# Substitutions in a nanobody against a glutaredoxin

The target is a glutaredoxin from Thermodesulfobacteriota.

Target sequence: MLNRHTLPPERVADARKESLAGEEAWKLLAGAREILVAKGKTYQVFDPRTDSKEAILAQALGRTGNLRAPTLRIGDRLLVGFSDSLYSQLVE

Starting nanobody, numbered sequentially along the chain: QVQLQESGGGSVQAGGSLTLSCAASGYTSSIQMTGWFRQAPGKENEGVAAIIFSNGKITYADSVKGRFTISRDNAKDTVYLRMNSLKPEDTAIYYCASIAYDPDTGDNFLYWGQGTQVTVSS

Folding the sequences together gives this model.
Amino acid sequence: MLNRHTLPPERVADARKESLAGEEAWKLLAGAREILVAKGKTYQVFDPRTDSKEAILAQALGRTGNLRAPTLRIGDRLLVGFSDSLYSQLVE
Amino acid sequence: QVQLQESGGGSVQAGGSLTLSCAASGYTSSIQMTGWFRQAPGKENEGVAAIIFSNGKITYADSVKGRFTISRDNAKDTVYLRMNSLKPEDTAIYYCASIAYDPDTGDNFLYWGQGTQVTVSS
Repeated sequence: MLNRHTLPPERVADARKESLAGEEAWKLLAGAREILVAKGKTYQVFDPRTDSKEAILAQALGRTGNLRAPTLRIGDRLLVGFSDSLYSQLVE
Repeated sequence: QVQLQESGGGSVQAGGSLTLSCAASGYTSSIQMTGWFRQAPGKENEGVAAIIFSNGKITYADSVKGRFTISRDNAKDTVYLRMNSLKPEDTAIYYCASIAYDPDTGDNFLYWGQGTQVTVSS
């Protein structure tokens, strides 16, 4: 029912199965104004225009080199992974 | 896996009220949060309200504070959005979404309902 041009927040399919890795994952990450990546019970914030690609990928990719699940775009922000504190930011 | 079904949308006059329901089925004990999101034609999606199941934290977008209330009925695996004092600006497709833990893979997954239309006329 969902489609990309009338979006609710973009669903990224399970990244481990979609092989979103390397330059494909970077293209998605680089297009965001702000990237929030789950880290333990909290999250880390990146700006792809000022933070290094290597630093961002080190946090946003899982052990297999694929973009961590879940990945959610809301507005100009991209949320990667899950933590309680990260998802408290959805409406703030 | 988790399935979500929204209901309760419809048309109302400005100042009216509606209550949306998000009924979950499947492995509902694995759900860690449920939120409501909306998208008006030609606009970006936005978060409306969310409840984090682990600590009960509820958050609201500034545009709906004082007018909307999110609540949870654990016995029915249902999350509600009670919308009062509706404005034409609240017109949108409303979606519920839940994040649920999958113990087989150790990952969390985001699940969406189909959406329900809310139309507020002046």

None of these binders has been made or tested, and all structures and effects on binding are computed predictions.

## Asn108Met

Asn108Met, in the nanobody's CDR3 loop, is predicted to be harmless. Methionine rests against the target's Phe82 just as asparagine does, while the nanobody's Trp112 loses contact with target Pro8. The greasier side chain brings no advantage, so the starting design remains the parent sequence, on which the next mutant is built.

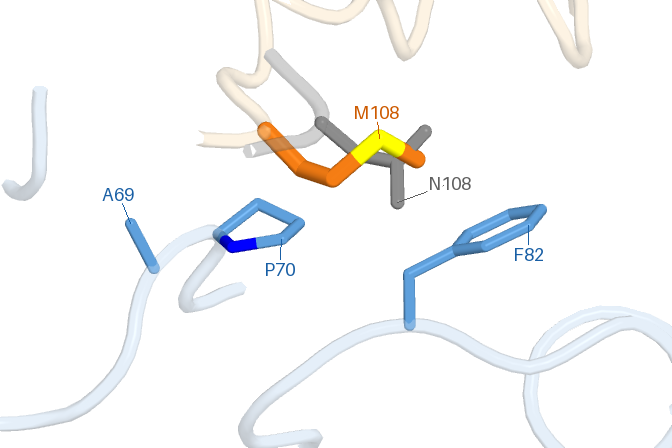
Asn108Met near target Ala69, Pro70 and Phe82, with the old side chain gray, the new one orange and target residues blue. Each close-up shows one of several predicted models, with close polar atoms joined by dashes; the text counts only contacts that most of the models share.

## Asn108His

Asn108His is also expected to be harmless. Histidine keeps the contact with target Phe82, and the nanobody's Asn45 gains a hydrogen bond to the backbone of target Arg73. That bond brings no overall gain, and the parent sequence stands.

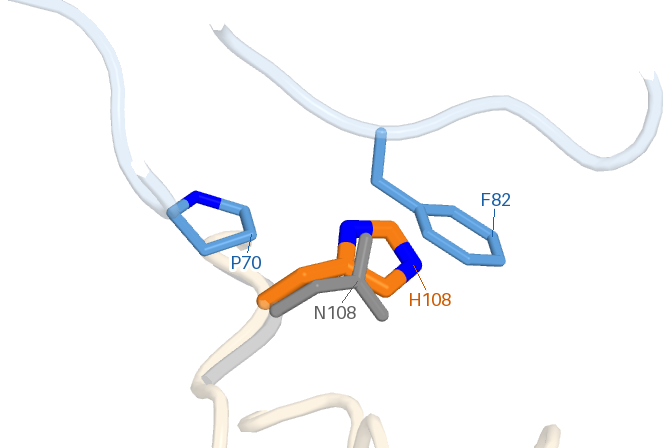
Asn108His beside target Pro70 and Phe82.

## Ile99Pro

This CDR3 substitution is predicted to be harmful and is dropped. Isoleucine lies against the target's Phe82 and Tyr87, whereas the proline mutant has no reliable placement on the target. Proline restricts the backbone and lacks an amide hydrogen, so it may distort the base of the loop.

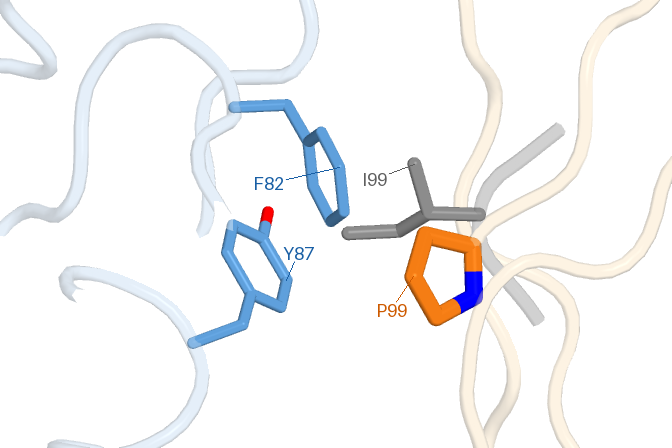
Ile99Pro with target Phe82 and Tyr87.

## Met33Glu

In CDR1, Met33Glu is expected to hurt badly. Methionine fits against the target's Phe82 and Tyr87, but with glutamate the complex cannot be modelled with confidence. Burying a charge against these aromatic rings is probably costly, and methionine stays.

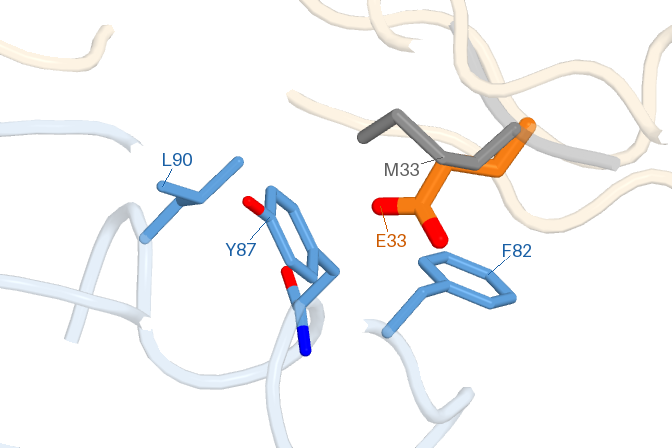
Met33Glu laid onto the parent's pose, with target Phe82, Tyr87 and Leu90.

## Ser29Arg

The prediction for Ser29Arg, also in CDR1, is that it is harmless. Neither side chain makes a lasting contact with the target, so the added charge seems to have no partner. The substitution is not kept.

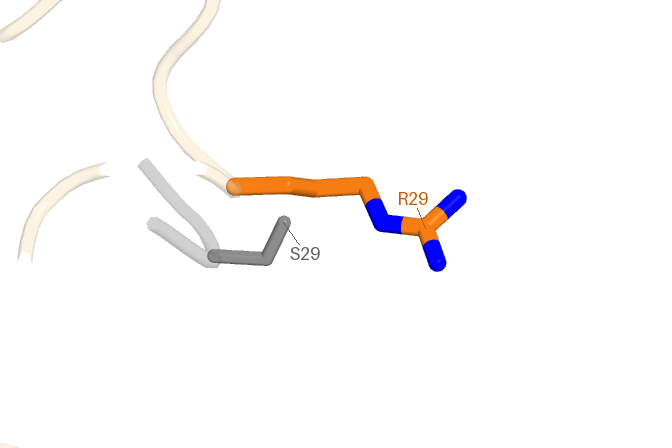
Ser29Arg, with no target residue near enough to draw.

## Asn108Tyr

Tyrosine at CDR3 position 108 is predicted to be harmless. Its ring reaches target Pro70 in addition to Phe82, which asparagine already touches. A broader contact need not be a better one, and the parent sequence is unchanged.

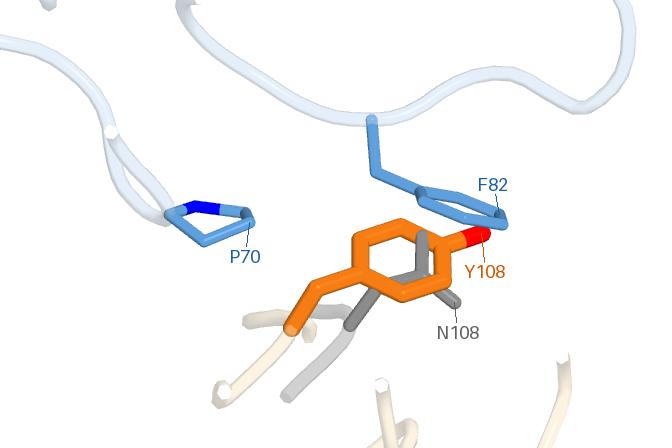
Asn108Tyr next to target Pro70 and Phe82.

## Asp107Trp

Asp107Trp, in CDR3, is predicted to be very harmful and is discarded. Aspartate has no steady target contact, yet the mutant loses any well-defined binding position. The contacts do not explain this, though the bulky ring or the lost charge might disturb the loop.

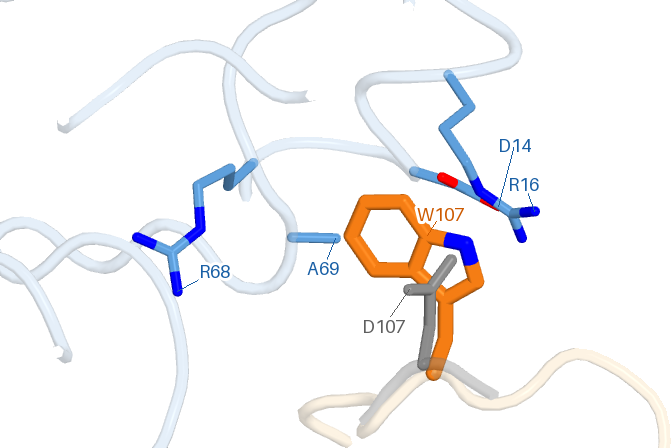
Asp107Trp laid onto the parent's pose, with target Asp14, Arg16, Arg68 and Ala69.

## Gln32Leu

This CDR1 substitution is expected to be harmless. Glutamine and leucine both lean on target Phe82, and making that contact nonpolar yields no clear benefit in this parent sequence. Glutamine stays.

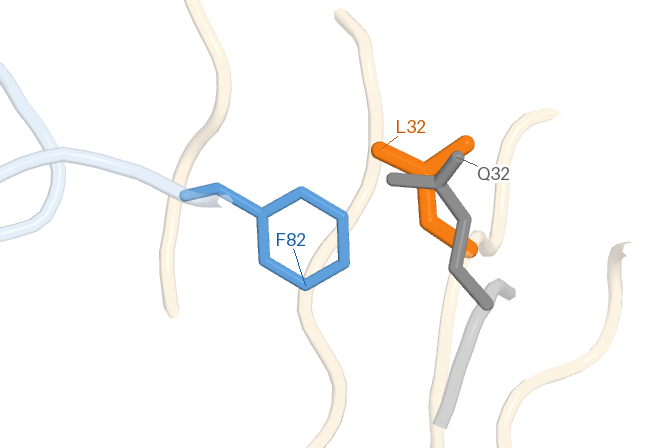
Gln32Leu beside target Phe82.

## Ile99Tyr

Ile99Tyr, in CDR3, is expected to hurt severely and is set aside. Isoleucine's packing against target Phe82 and Tyr87 gives way to an uncertain complex. A tyrosine ring is probably too large for the space.

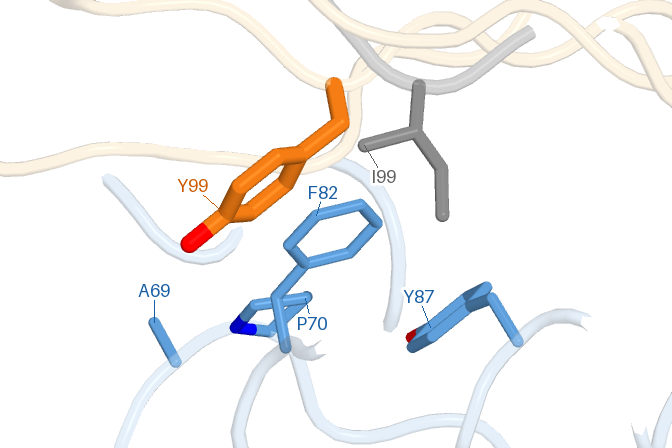
Ile99Tyr among target Ala69, Pro70, Phe82 and Tyr87.

## Phe109Asp

Phe109Asp, in CDR3, is predicted to be helpful. Phenylalanine only grazes target Arg16, whereas aspartate forms a salt bridge with target Lys17. The nanobody shifts, and its Asn45 now meets target Leu7. A negative charge plausibly suits these basic neighbors better than an underused ring, although the shift may contribute too. This mutant becomes the parent sequence.

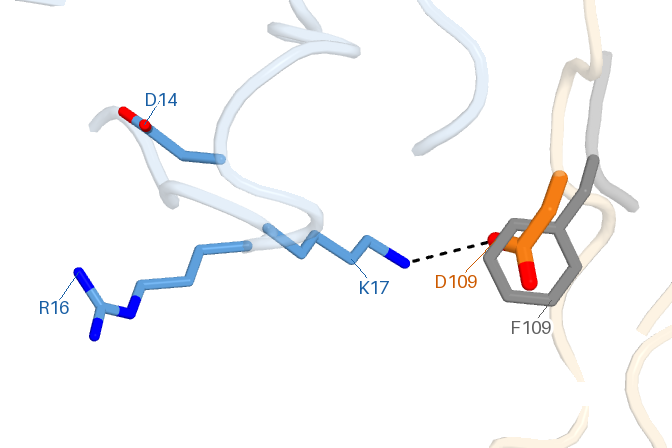
Phe109Asp near target Asp14, Arg16 and Lys17.

## Asn108Glu

Added next to Asp109 in CDR3, Asn108Glu is predicted to be harmless. Asparagine sits against target Phe82, while glutamate merely brushes Ala69, Pro70 and Phe82. As the nanobody repositions, its Ile99 gains target Pro70 and its Asn45 leaves target Leu7. With no net benefit, the substitution is not adopted.

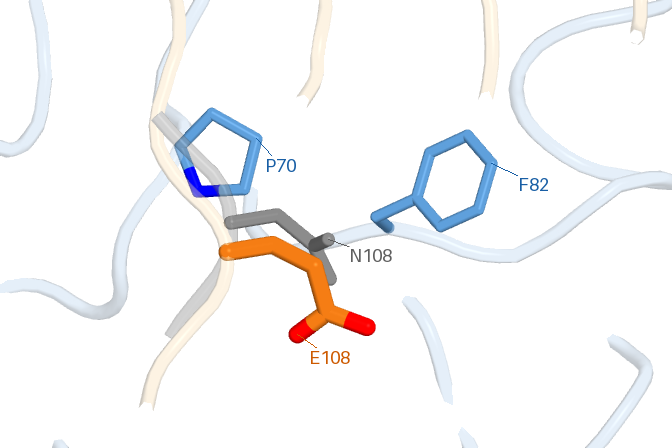
Asn108Glu with target Pro70 and Phe82.

## Gln32Leu with Asp109 present

In this parent sequence, Gln32Leu is expected to help. The CDR1 residue still contacts target Phe82, and the contact changes lie elsewhere. The nanobody's Glu44 forms a salt bridge with target Arg73, and its Ile99 reaches target Pro70. Its Asn45 trades target Leu7 for a backbone-to-backbone hydrogen bond with Gly75.

Leucine may suit the aromatic ring better in the arrangement that Asp109 brings. A substitution that is neutral in one background can thus be worth retrying in another. The parent sequence now carries Leu32 and Asp109.

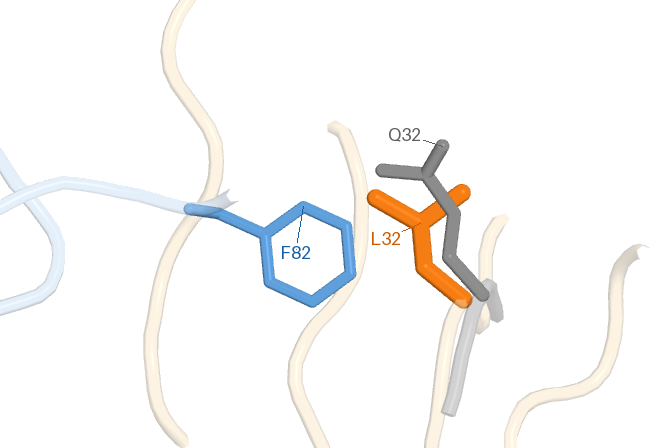
Gln32Leu against target Phe82.

## Leu32Phe

Leu32Phe is predicted to be strongly harmful, so leucine stays in CDR1. Leucine fits against target Phe82, but the phenylalanine mutant has no dependable binding position. The site accepts glutamine and leucine, which suggests that a rigid ring is too bulky.

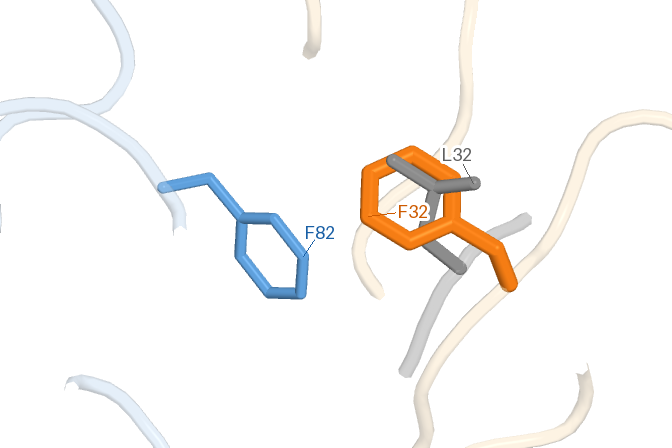
Leu32Phe next to target Phe82.

## Asn108Glu with Leu32 and Asp109 present

Asn108Glu is again expected to be harmless and is not kept. This time glutamate preserves the CDR3 contact with target Phe82, while the nanobody's Glu44 loses its salt bridge to target Arg73. Position 108 appears largely indifferent to side-chain chemistry.

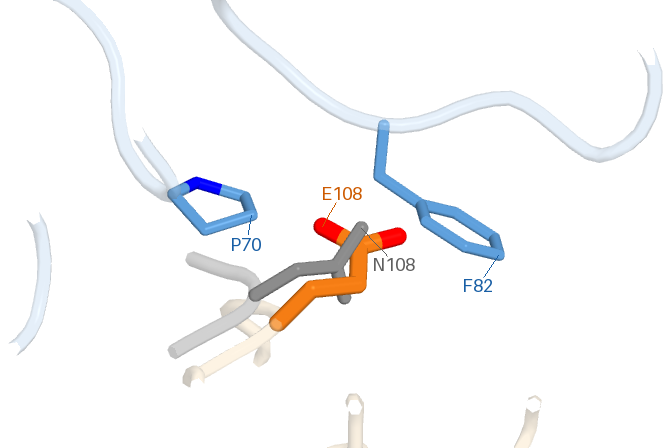
Asn108Glu alongside target Pro70 and Phe82.

## Ile99Phe

This CDR3 mutant is predicted to be very harmful and is dropped. Isoleucine now touches target Pro70, Phe82 and Tyr87, but phenylalanine leaves the complex poorly defined. Since it fares like tyrosine without having a hydroxyl, ring size is the likely problem.

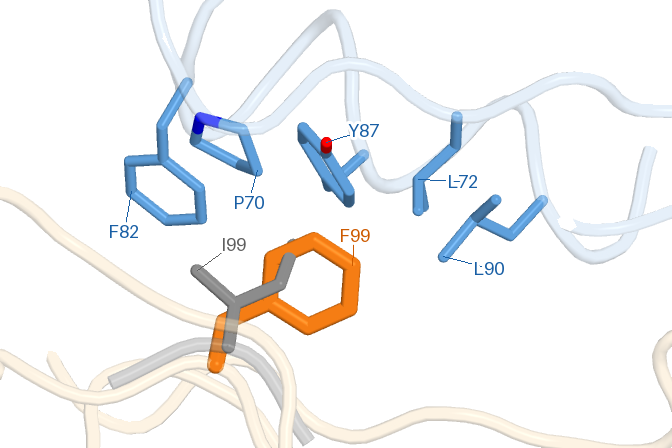
Ile99Phe among target Pro70, Leu72, Phe82, Tyr87 and Leu90.

## Ile52Thr

In CDR2, Ile52Thr is expected to hurt. Isoleucine covers target Asp84 and Tyr87, whereas threonine only skims Asp84. The nanobody moves, and its Thr59 gains target Val91. However, its Met33 loses target Phe82, its Phe37 loses target Leu72, and its Glu44 loses the salt bridge to target Arg73. The smaller, more polar residue probably gives too little support, so isoleucine is retained.

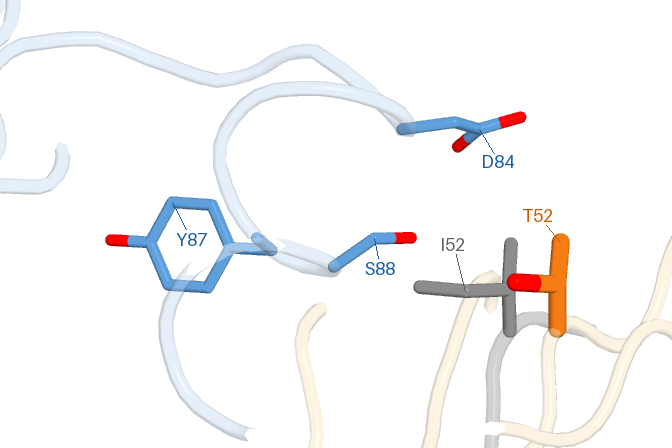
Ile52Thr near target Asp84, Tyr87 and Ser88.

## Ile99Val

Ile99Val, in CDR3, is predicted to be very helpful. Valine keeps isoleucine's contacts with target Pro70, Phe82 and Tyr87. The nanobody's Ala50 now reaches target Leu90, although its Glu44 loses the salt bridge to target Arg73. Removing one carbon may let the surfaces settle closer while preserving a branched shape and an ordinary backbone. That reading also fits the harm predicted for the aromatic rings and proline. Val99 joins the parent sequence.

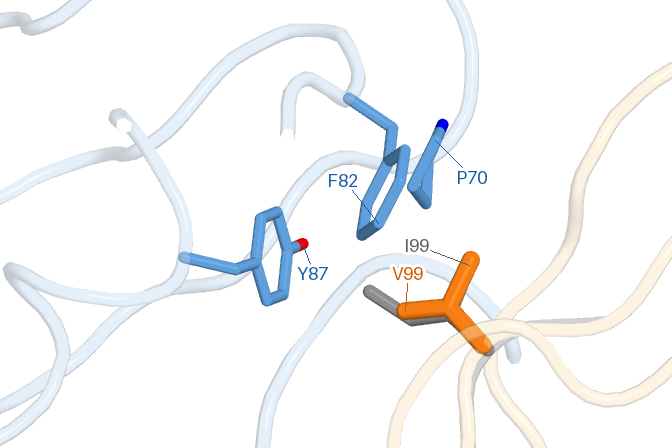
Ile99Val against target Pro70, Phe82 and Tyr87.

## Ile52Glu

Ile52Glu, in CDR2, is expected to hurt greatly and is discarded. Isoleucine rests on target Asp84 and Tyr87, while the glutamate mutant cannot be placed reliably. Glutamate probably both sacrifices nonpolar packing, as threonine does, and repels Asp84.

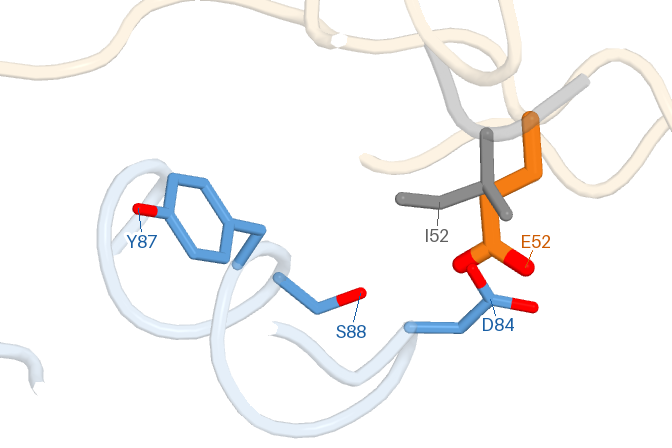
Ile52Glu beside target Asp84, Tyr87 and Ser88.

## The resulting design

The best design combines Gln32Leu, Ile99Val and Phe109Asp. It is predicted to bind far better than the starting nanobody, with a confidently modelled interface.

Final sequence: QVQLQESGGGSVQAGGSLTLSCAASGYTSSILMTGWFRQAPGKENEGVAAIIFSNGKITYADSVKGRFTISRDNAKDTVYLRMNSLKPEDTAIYYCASVAYDPDTGDNDLYWGQGTQVTVSS

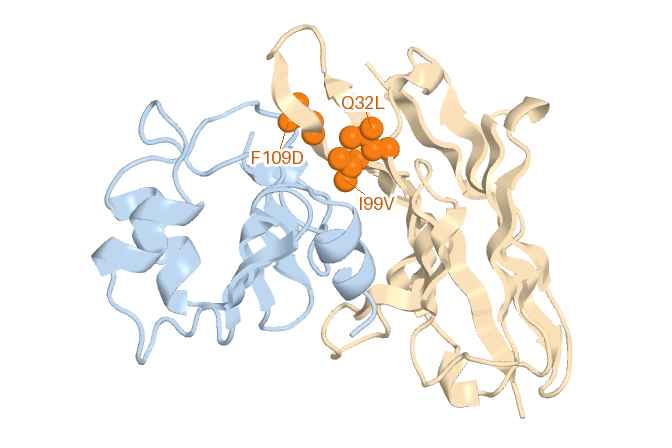
The whole final complex, with the target pale blue, the nanobody pale orange and the substituted side chains as orange spheres.

## What this target wants from a binder

The predictions favor closely fitted, nonaromatic, hydrophobic side chains around the target's Phe82 and Tyr87. The nanobody's Leu32 meets Phe82, its Met33 meets both rings, and its Val99 meets both as well as Pro70. Its Ile52 covers target Tyr87 and Asp84, with its Ser54 hydrogen bonding to that aspartate.

The nanobody's Phe37, Ala50, Leu110 and Trp112 extend the packing over a patch formed by target Leu72, Ile74 and Leu90, and its Asn45 hydrogen bonds to the backbone of target Arg73 and Gly75. No substitutions test these positions.

At nanobody position 109, the predictions favor aspartate over phenylalanine, although its salt bridge to target Lys17 is not among the final design's main contacts. Positions 29 and 108 tolerate the substitutions tried without benefiting from them.

The predictions argue against aromatic rings at nanobody positions 32 and 99, proline at 99, glutamate at 33 or 52, threonine at 52 and tryptophan at 107. In the hydrophobic center of this interface, they favor a good fit over added bulk.